Engineer: How does a nanobody grip a surface where polar side chains and exposed backbone sit beside greasy ones? The target is an HTH hxlR-type domain-containing protein from Legionellales.

Target sequence: MSHPHYSVYNEKCPSQNVLEGISDKWSILVISLLSQKIYRFGELKREIGGISPKMLTQTLLKLERYGFVQRQSYPVLPMKVEYSLTRLGKELSAILVLLTRWTETNMDKIINAEKTFCEQRLGCHA

Starting nanobody: QVQLQESGGGLVQPGGSLRLSCAASGFTVSSSEMNWVRQAPGEGREWVSSINAGGGTTYYADSVKGRFTIARDNVKNTLYLLMDSLKSDDTAVYYCARDVSPNPGEEEPKFSWGQGTQVTVSS

This is the structural model for those sequences.
Amino acid sequence: MSHPHYSVYNEKCPSQNVLEGISDKWSILVISLLSQKIYRFGELKREIGGISPKMLTQTLLKLERYGFVQRQSYPVLPMKVEYSLTRLGKELSAILVLLTRWTETNMDKIINAEKTFCEQRLGCHA
Amino acid sequence: QVQLQESGGGLVQPGGSLRLSCAASGFTVSSSEMNWVRQAPGEGREWVSSINAGGGTTYYADSVKGRFTIARDNVKNTLYLLMDSLKSDDTAVYYCARDVSPNPGEEEPKFSWGQGTQVTVSS
């Protein structure tokens, strides 16, 4: 390979910024939904509970800037705007979908670990 | 002044080829999503093709896929539509359109349009 070696453990490497940018919950959820189908803005907002229009806009702009998401508008009636994954975004989505699935599958174990920690360290009871 | 000016239309026989140009001024053609739209006599406008800002991903309507190619030349600041295997159904005024939407989250996009160029396919 003829390009510099990147390391996410190097504080001066730009790969740390990319890793941070794709690791937030809104980015993960947007990419995961877009792996399933093409979405319009309002559909994404309805599917992602708790996201504000401002936060969804900021997330989509960031993902477009990194080249993971593409926006397509249609200048004919009915006018619409659609979002989809790029080829690079599809590659990333395969990893991120596994993360969301793992989280959902393991929630009972995580909840139990939190309760045990609380009971042993803080004296709380479930 | 933002301006889009189409050219390159004309009369062509079925099976022929034509290259449309859309000269842009007042903005950089690669900075916006650019579109070709056509309108046949007595009909509504039909989206034909798009090219995205930056990376230049291209999209085509099913009716033209495989026959038309959208491209841009950033040096000449010009959008192109290369049309091959033309059919009588391709007869229309062809417009270029720029997405000028101020907010990406807006579901109703806004467009700036050129004046159009006539393409006529007949024997």

Analyst: It has to replace the hydrogen bonds that polar groups make with water while covering the nonpolar patches. Here a target strand carrying Gln70, Arg71, Gln72, Ser73 and Tyr74 leads into a loop with Pro75, Val76 and Met79. Numbering runs sequentially along each chain, with no antibody scheme. Every structure and binding effect here is computed, not measured.

Engineer: The starting nanobody is our template until something beats it. In its CDR3, Gly105 grazes target Phe41, Thr57 and Tyr83, while Phe111 rests on target Ser73, Tyr74, Pro75 and Met79. What is the expected outcome of G105F with F111M?

Analyst: Probably diminished binding. No reliable bound structure emerges, so the new contacts are unknown. Flexible methionine may cover the target loop less well than a flat ring, but either swap could be responsible.

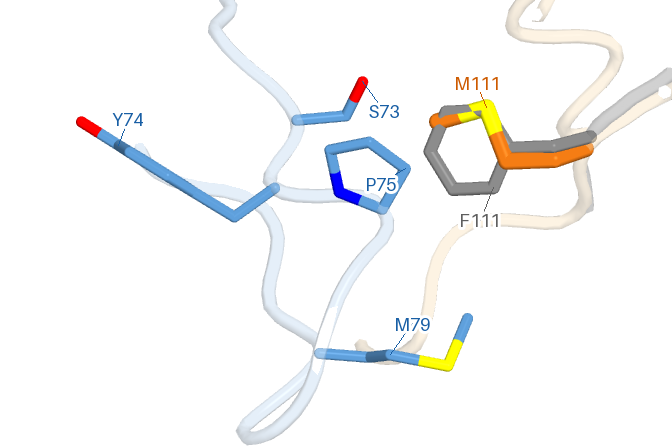
F111M beside target Ser73, Tyr74, Pro75 and Met79, with the old side chain gray, the new one orange and target residues blue. Here and below, any dashes link polar atoms that lie close in one sampled model; only those that persist from model to model count as bonds in the text.

Engineer: Binder Glu107 hydrogen-bonds to the backbone of target Gly42, and binder Pro109 nestles against target Ser73, Met79, Lys80 and Val81. Would dropping E107D with P109A mean missing a better binder?

Analyst: No, predicted binding declines sharply, and the nanobody's placement is uncertain. Both swaps remove carbon: aspartate may fall short of that backbone, and alanine would fill less space than proline.

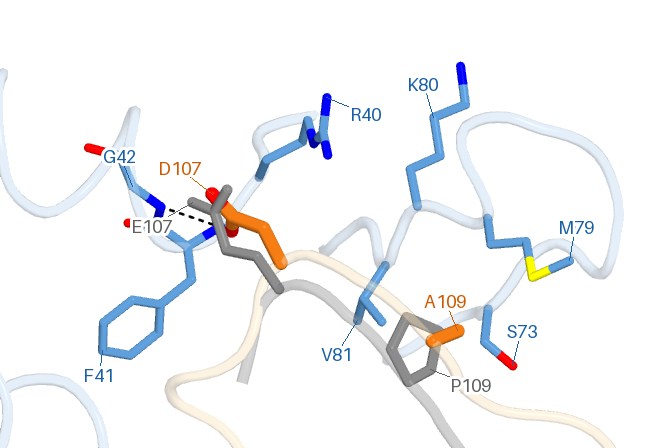
E107D and P109A with target Gly42, Ser73, Met79, Lys80 and Val81.

Engineer: Pro104 in CDR3 lies against target Thr57 and Leu61, and its backbone bonds to target Tyr83. How's binding affected by P104F plus E107W, which replaces the partner of target Gly42?

Analyst: Negatively, in the prediction, with no dependable complex. Losing proline may loosen CDR3, and tryptophan cannot accept a hydrogen bond as glutamate does.

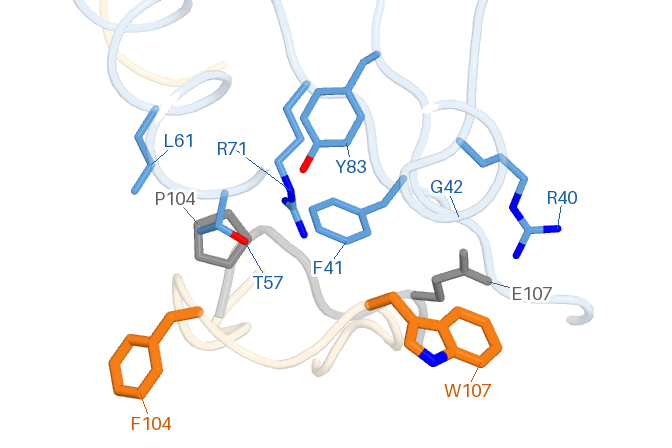
P104F and E107W laid onto the template's pose, near target Gly42, Thr57, Leu61 and Tyr83.

Engineer: Ser50 in CDR2 hydrogen-bonds to target Gln72. Asp99 in CDR3 forms a salt bridge with target Arg71 and a hydrogen bond with target Ser73. What should we expect from S50T and D99N, with G105P at the lightly touching glycine?

Analyst: Probably much weaker binding, and the geometry is unresolved. Asparagine lacks the charge for a salt bridge, and proline may forbid a bend that glycine allows.

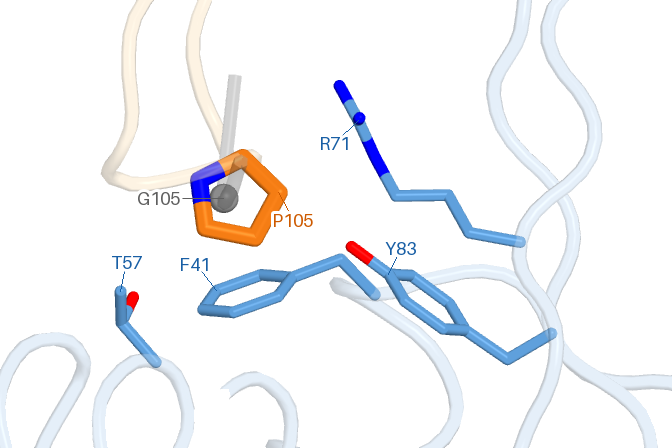
G105P with target Phe41, Thr57, Arg71 and Tyr83.

Engineer: Glu33 in CDR1 lies along target Gln72 and Ser73, bonding to that serine's backbone and side chain. Binder Phe111 covers the target loop. If I skip E33Y with F111W, do I miss an improvement?

Analyst: No, modelled binding falls steeply. There is no trustworthy pose, but the larger rings may crowd the area around target Ser73 and disrupt its hydrogen bonds.

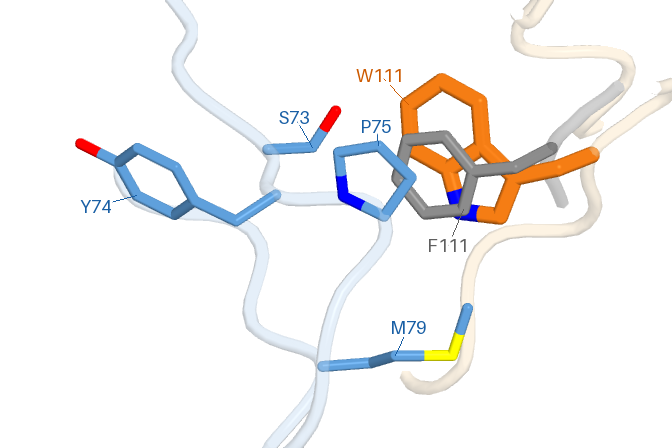
F111W with target Ser73, Tyr74, Pro75 and Met79.

Engineer: Asn35 in CDR1 contacts target Pro75. In CDR2, Asn52 brushes target Gln70 and Arg71, and the binder's own Thr57 hydrogen-bonds to that glutamine. How does binding respond to N35Y, N52Y and T57R?

Analyst: It is predicted to weaken, with no clear docking arrangement. All three side chains grow, so they may hold the nanobody off the strand.

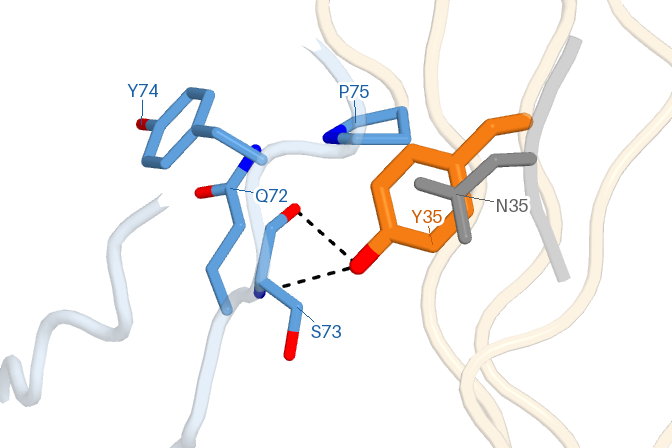
N35Y with target Gln72, Ser73, Tyr74 and Pro75.

Engineer: E33I, N35M and N52E change the binder residues that bond to target Ser73, touch Pro75 and skim Gln70 and Arg71, respectively. What is the likely result?

Analyst: Probably greatly diminished binding. The new contacts can't be assigned, though isoleucine's side chain cannot hydrogen-bond to the serine, which is one plausible cost.

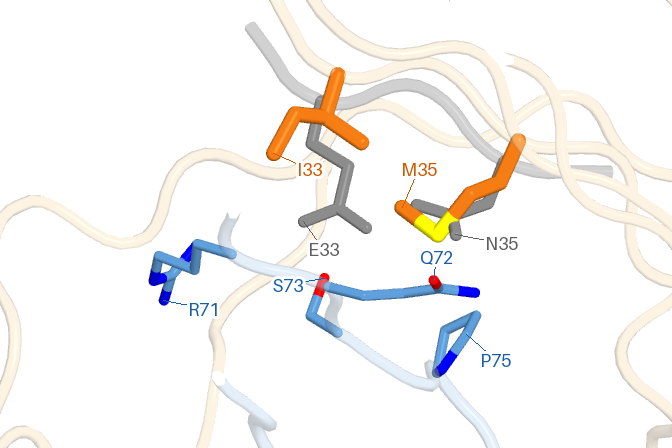
E33I and N35M with target Arg71, Gln72, Ser73 and Pro75.

Engineer: Ala97 and Phe111 in CDR3 both press on target Pro75. Would leaving out A97Y with F111W cost us a better binder?

Analyst: No, computed binding is far poorer, without a credible pose. Binder Asn35, Val37, Trp47 and Trp113 also surround that proline, so there may be little room for more bulk.

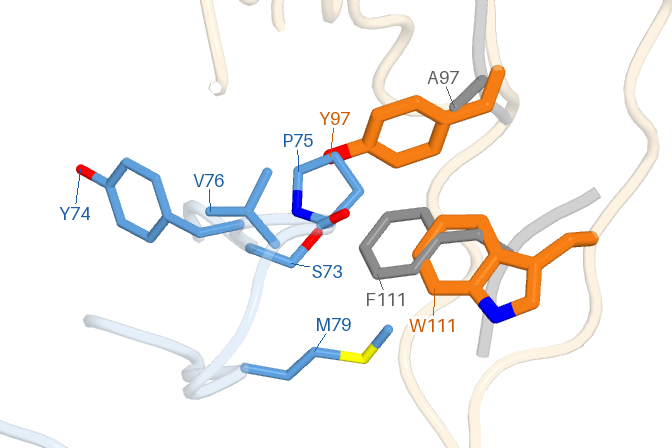
A97Y and F111W laid onto the template's pose, near target Tyr74, Pro75, Val76 and Met79.

Engineer: Binder Pro104 and Gly105 sit by target Thr57 and Tyr83, and binder Pro109 meets target Ser73 and Met79 through Val81. How's binding affected by P104T, G105Y and P109V?

Analyst: Negatively, by prediction, and the bound arrangement is unclear. Prolines restrict a backbone and glycine permits unusual turns, so replacing all three may reshape CDR3.

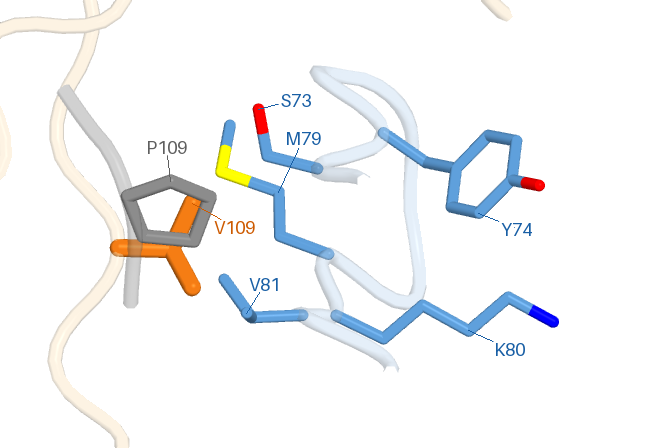
P109V with target Ser73, Met79, Lys80 and Val81.

Engineer: Binder Glu33 bonds to target Ser73. Binder Thr57 and Tyr59 both bond to target Gln70, and the tyrosine also leans on target Gln72. What is the expected outcome of E33Q, T57F and Y59I?

Analyst: Probably greatly improved binding, and this design becomes the template. Gln33 keeps both hydrogen bonds to target Ser73, Phe57 lies against target Gln70, and Ile59 only skims target Gln72 and Tyr74. A neutral amide may be cheaper to bury than a charge, and the ring's cover may outweigh the lost bonds to Gln70. No single swap can take the credit.

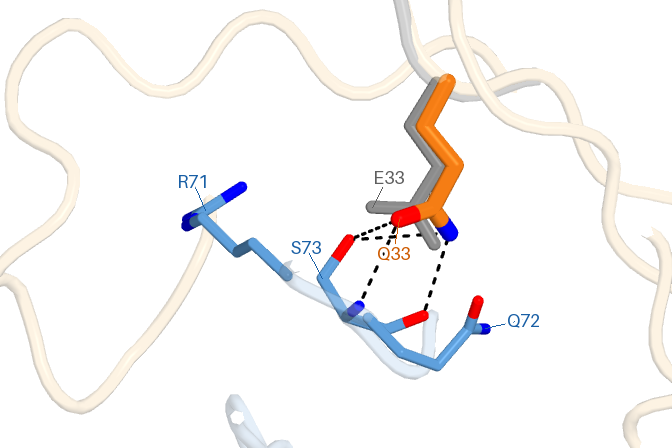
E33Q with target Arg71, Gln72 and Ser73.

Engineer: F57N and I59Y replace that ring on target Gln70 and the lightly touching isoleucine, while E106D shortens a CDR3 glutamate grazing target Val81. Would dropping this design mean missing a better binder?

Analyst: No, predicted binding declines. Asn57 hydrogen-bonds to target Gln70, Tyr59 rests on target Gln72, and Asp106 brushes target Arg71 and Val81. Binder Pro109 loses its contact with target Lys80. This suggests that covering Gln70 may matter more than bonding to it.

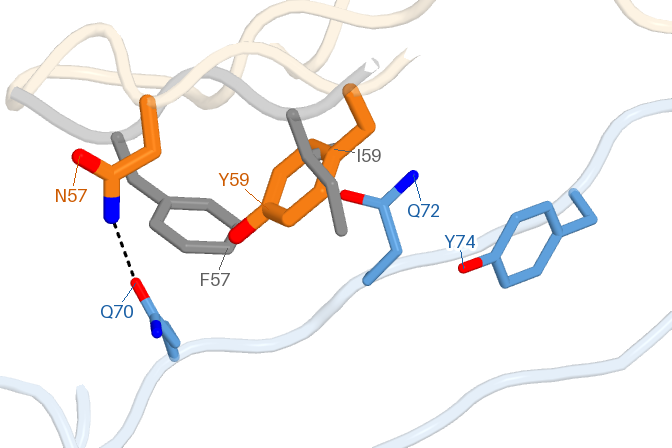
F57N and I59Y with target Gln70, Gln72 and Tyr74.

Engineer: In the template, Gln33 bonds to target Ser73, Phe57 covers target Gln70, and Gly105 scarcely reaches target Phe41. What do Q33E, F57S and G105A do to binding?

Analyst: They are expected to reduce it. Yet Glu33 bonds to target Gln72 and Ser73, Ser57 bonds to target Gln70, and Ala105 meets target Phe41. The contacts alone don't explain the decline; burying a charge and losing the ring are possible costs.

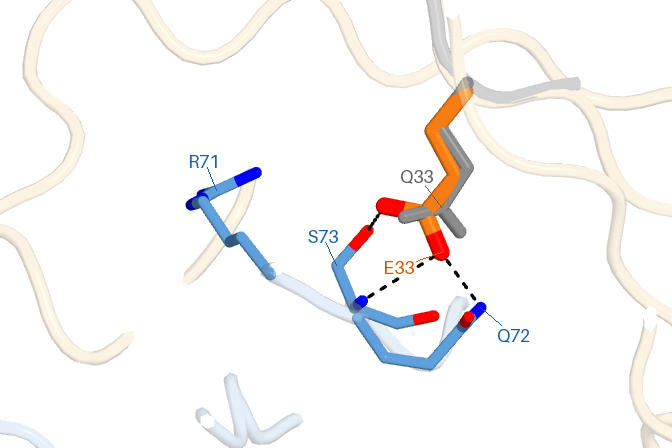
Q33E with target Arg71, Gln72 and Ser73.

Engineer: Binder Ser50 bonds to target Gln72, and Asp99 to target Arg71 and Ser73. In this template, Glu107 forms a salt bridge with target Arg40 besides its bond to Gly42. What should we expect from S50L, D99T and E107Y?

Analyst: Probably a large loss of binding, with no convincing complex. Both salt bridges lose their acids and leucine has no hydroxyl, which may leave target polar groups without partners.

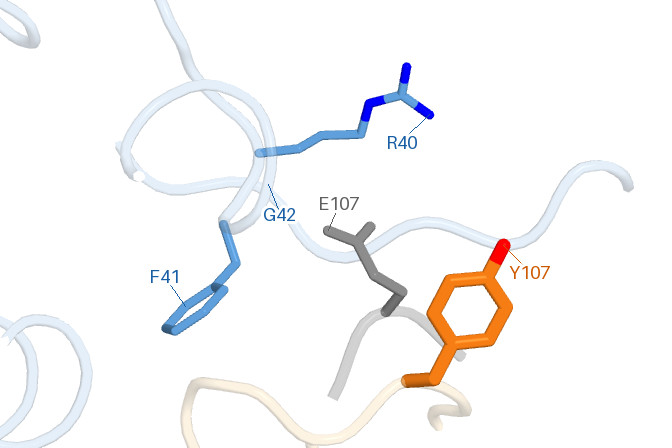
E107Y with target Arg40, Phe41 and Gly42.

Engineer: Binder Asn35 touches target Pro75, Gly105 grazes target Phe41, and Pro109 spans target Ser73 and Met79 through Val81. If I set aside N35T, G105I and P109Y, do I miss an improvement?

Analyst: No, modelled binding is weaker. Thr35 still touches target Pro75, Ile105 rests on target Phe41, and Tyr109 keeps the proline's partners except Ser73. Binder Pro104 gains packing against target Phe41 and Tyr83, and binder Glu106 pairs with target Arg40. However, the hydrogen bonds from Pro104 to target Arg71 and from Glu107 to target Gly42 vanish, and binder Trp47 leaves target Pro75. The new contacts may displace more useful ones.

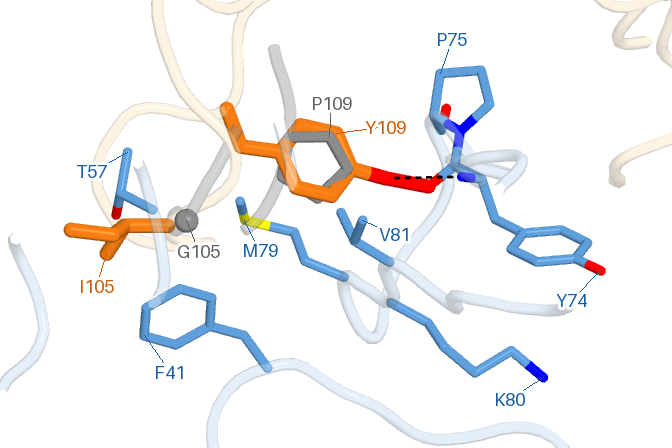
G105I and P109Y with target Phe41, Thr57, Met79, Lys80 and Val81.

Engineer: In CDR3, Ser101 only just reaches target Arg71, and Glu106 grazes target Val81. How's binding affected by S101T with E106D?

Analyst: Positively, in the prediction, so both swaps join the template. Thr101 and Asp106 make the same faint contacts, which don't explain the gain. A branched threonine and a shorter acid might steady the loop. E106D also appears in an earlier losing design, so its own value is unknown.

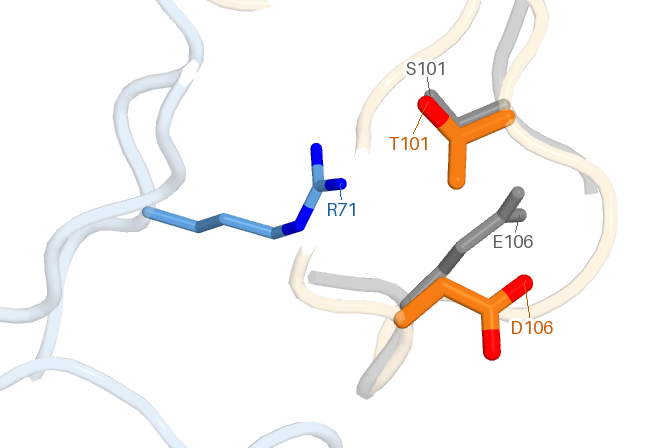
S101T and E106D with target Arg71.

Engineer: Binder Asn35 and Phe111 both contact target Pro75, with the ring extending to Ser73, Tyr74 and Met79. What is the likely outcome of N35R with F111V?

Analyst: Probably much poorer binding, and no pose is well supported. Arginine may force a long, charged group into a snug space, while valine would cover less of the loop.

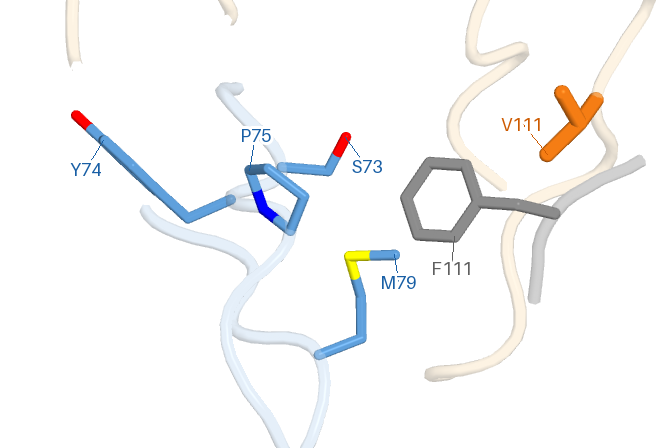
F111V with target Ser73, Tyr74, Pro75 and Met79.

Engineer: Binder Asp99 still holds target Arg71 and Ser73, while Glu107 now lies against target Phe41 and bonds to Gly42. Would omitting D99M with E107Y lose us a better binder?

Analyst: No, predicted binding drops heavily, leaving the placement in doubt. As with asparagine and threonine at binder position 99, the missing charge is a suspect, although each comes with other swaps.

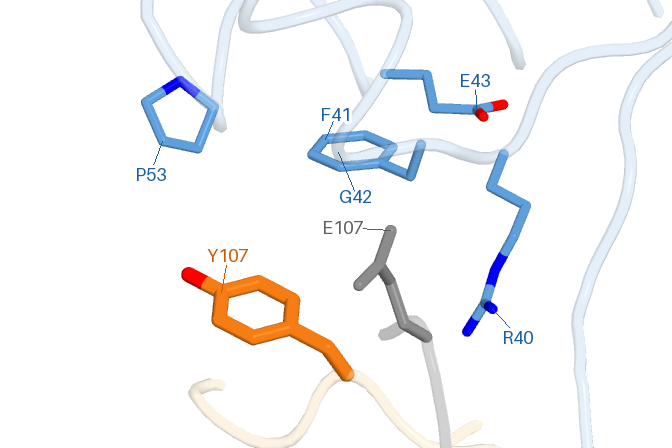
E107Y laid onto the template's pose, near target Arg40, Phe41 and Gly42.

Engineer: Binder Asn35 meets target Pro75, Glu107 meets target Phe41 and Gly42, and Pro109 meets target Ser73 and Met79 through Val81. How does binding respond to N35T, E107Y and P109V?

Analyst: It is computed to be far weaker. Thr35 keeps target Pro75, but binder Trp47 loses it. Tyr107 touches target Phe41 without the bond to Gly42, and Val109 retains only target Met79. CDR3 seems to lose its hold at both spots.

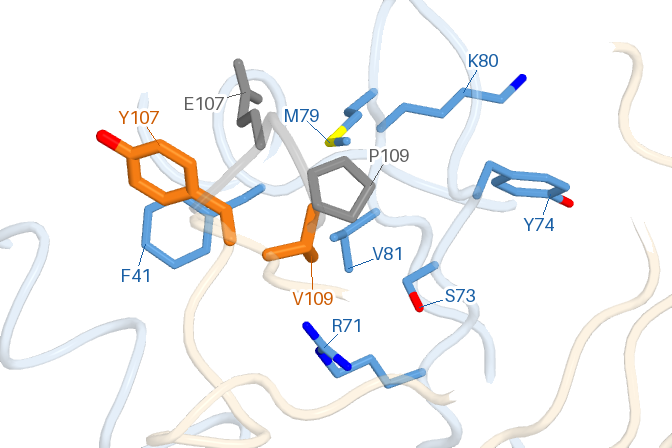
E107Y and P109V with target Phe41, Ser73, Met79, Lys80 and Val81.

Engineer: Which design comes out best overall?

Analyst: The one carrying E33Q, T57F, Y59I, S101T and E106D. It is predicted to bind far better than the start, with a confidently modelled interface.

Final sequence: QVQLQESGGGLVQPGGSLRLSCAASGFTVSSSQMNWVRQAPGEGREWVSSINAGGGFTIYADSVKGRFTIARDNVKNTLYLLMDSLKSDDTAVYYCARDVTPNPGDEEPKFSWGQGTQVTVSS

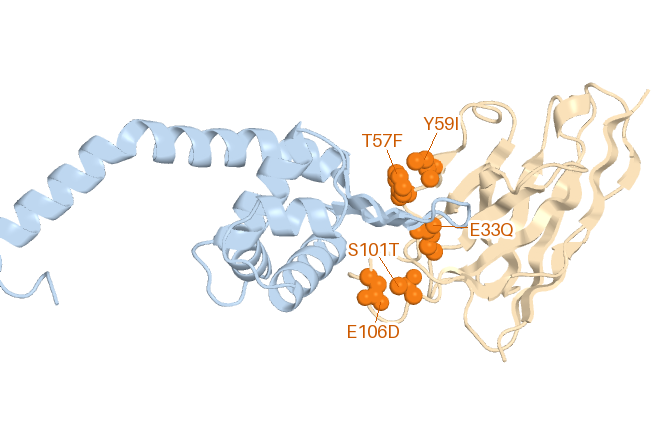
The whole final complex, with the target pale blue, the binder pale orange and side chains that differ from the start as orange spheres.

Engineer: So what does this target want from a binder?

Analyst: Along the target strand, the predictions favor polar partners: Gln33 for target Ser73, a small hydroxyl at 50 for target Gln72, and Asp99 for target Arg71. They also favor a ring at binder 57 over target Gln70, accompanied by Ile59. Around target Pro75, they favor the close, largely nonpolar enclosure of binder Asn35, Val37, Trp47, Phe111 and Trp113. In CDR3, they favor prolines at 104 and 109, glycine at 105 and a glutamate at 107 that reaches the backbone of target Gly42, with Thr101 and Asp106 as a pair.

Designs that crowd the enclosure, remove the acids at 99 or 107, or replace those prolines are all predicted to bind less well. Because the swaps come in groups, each preference at a single position remains an inference.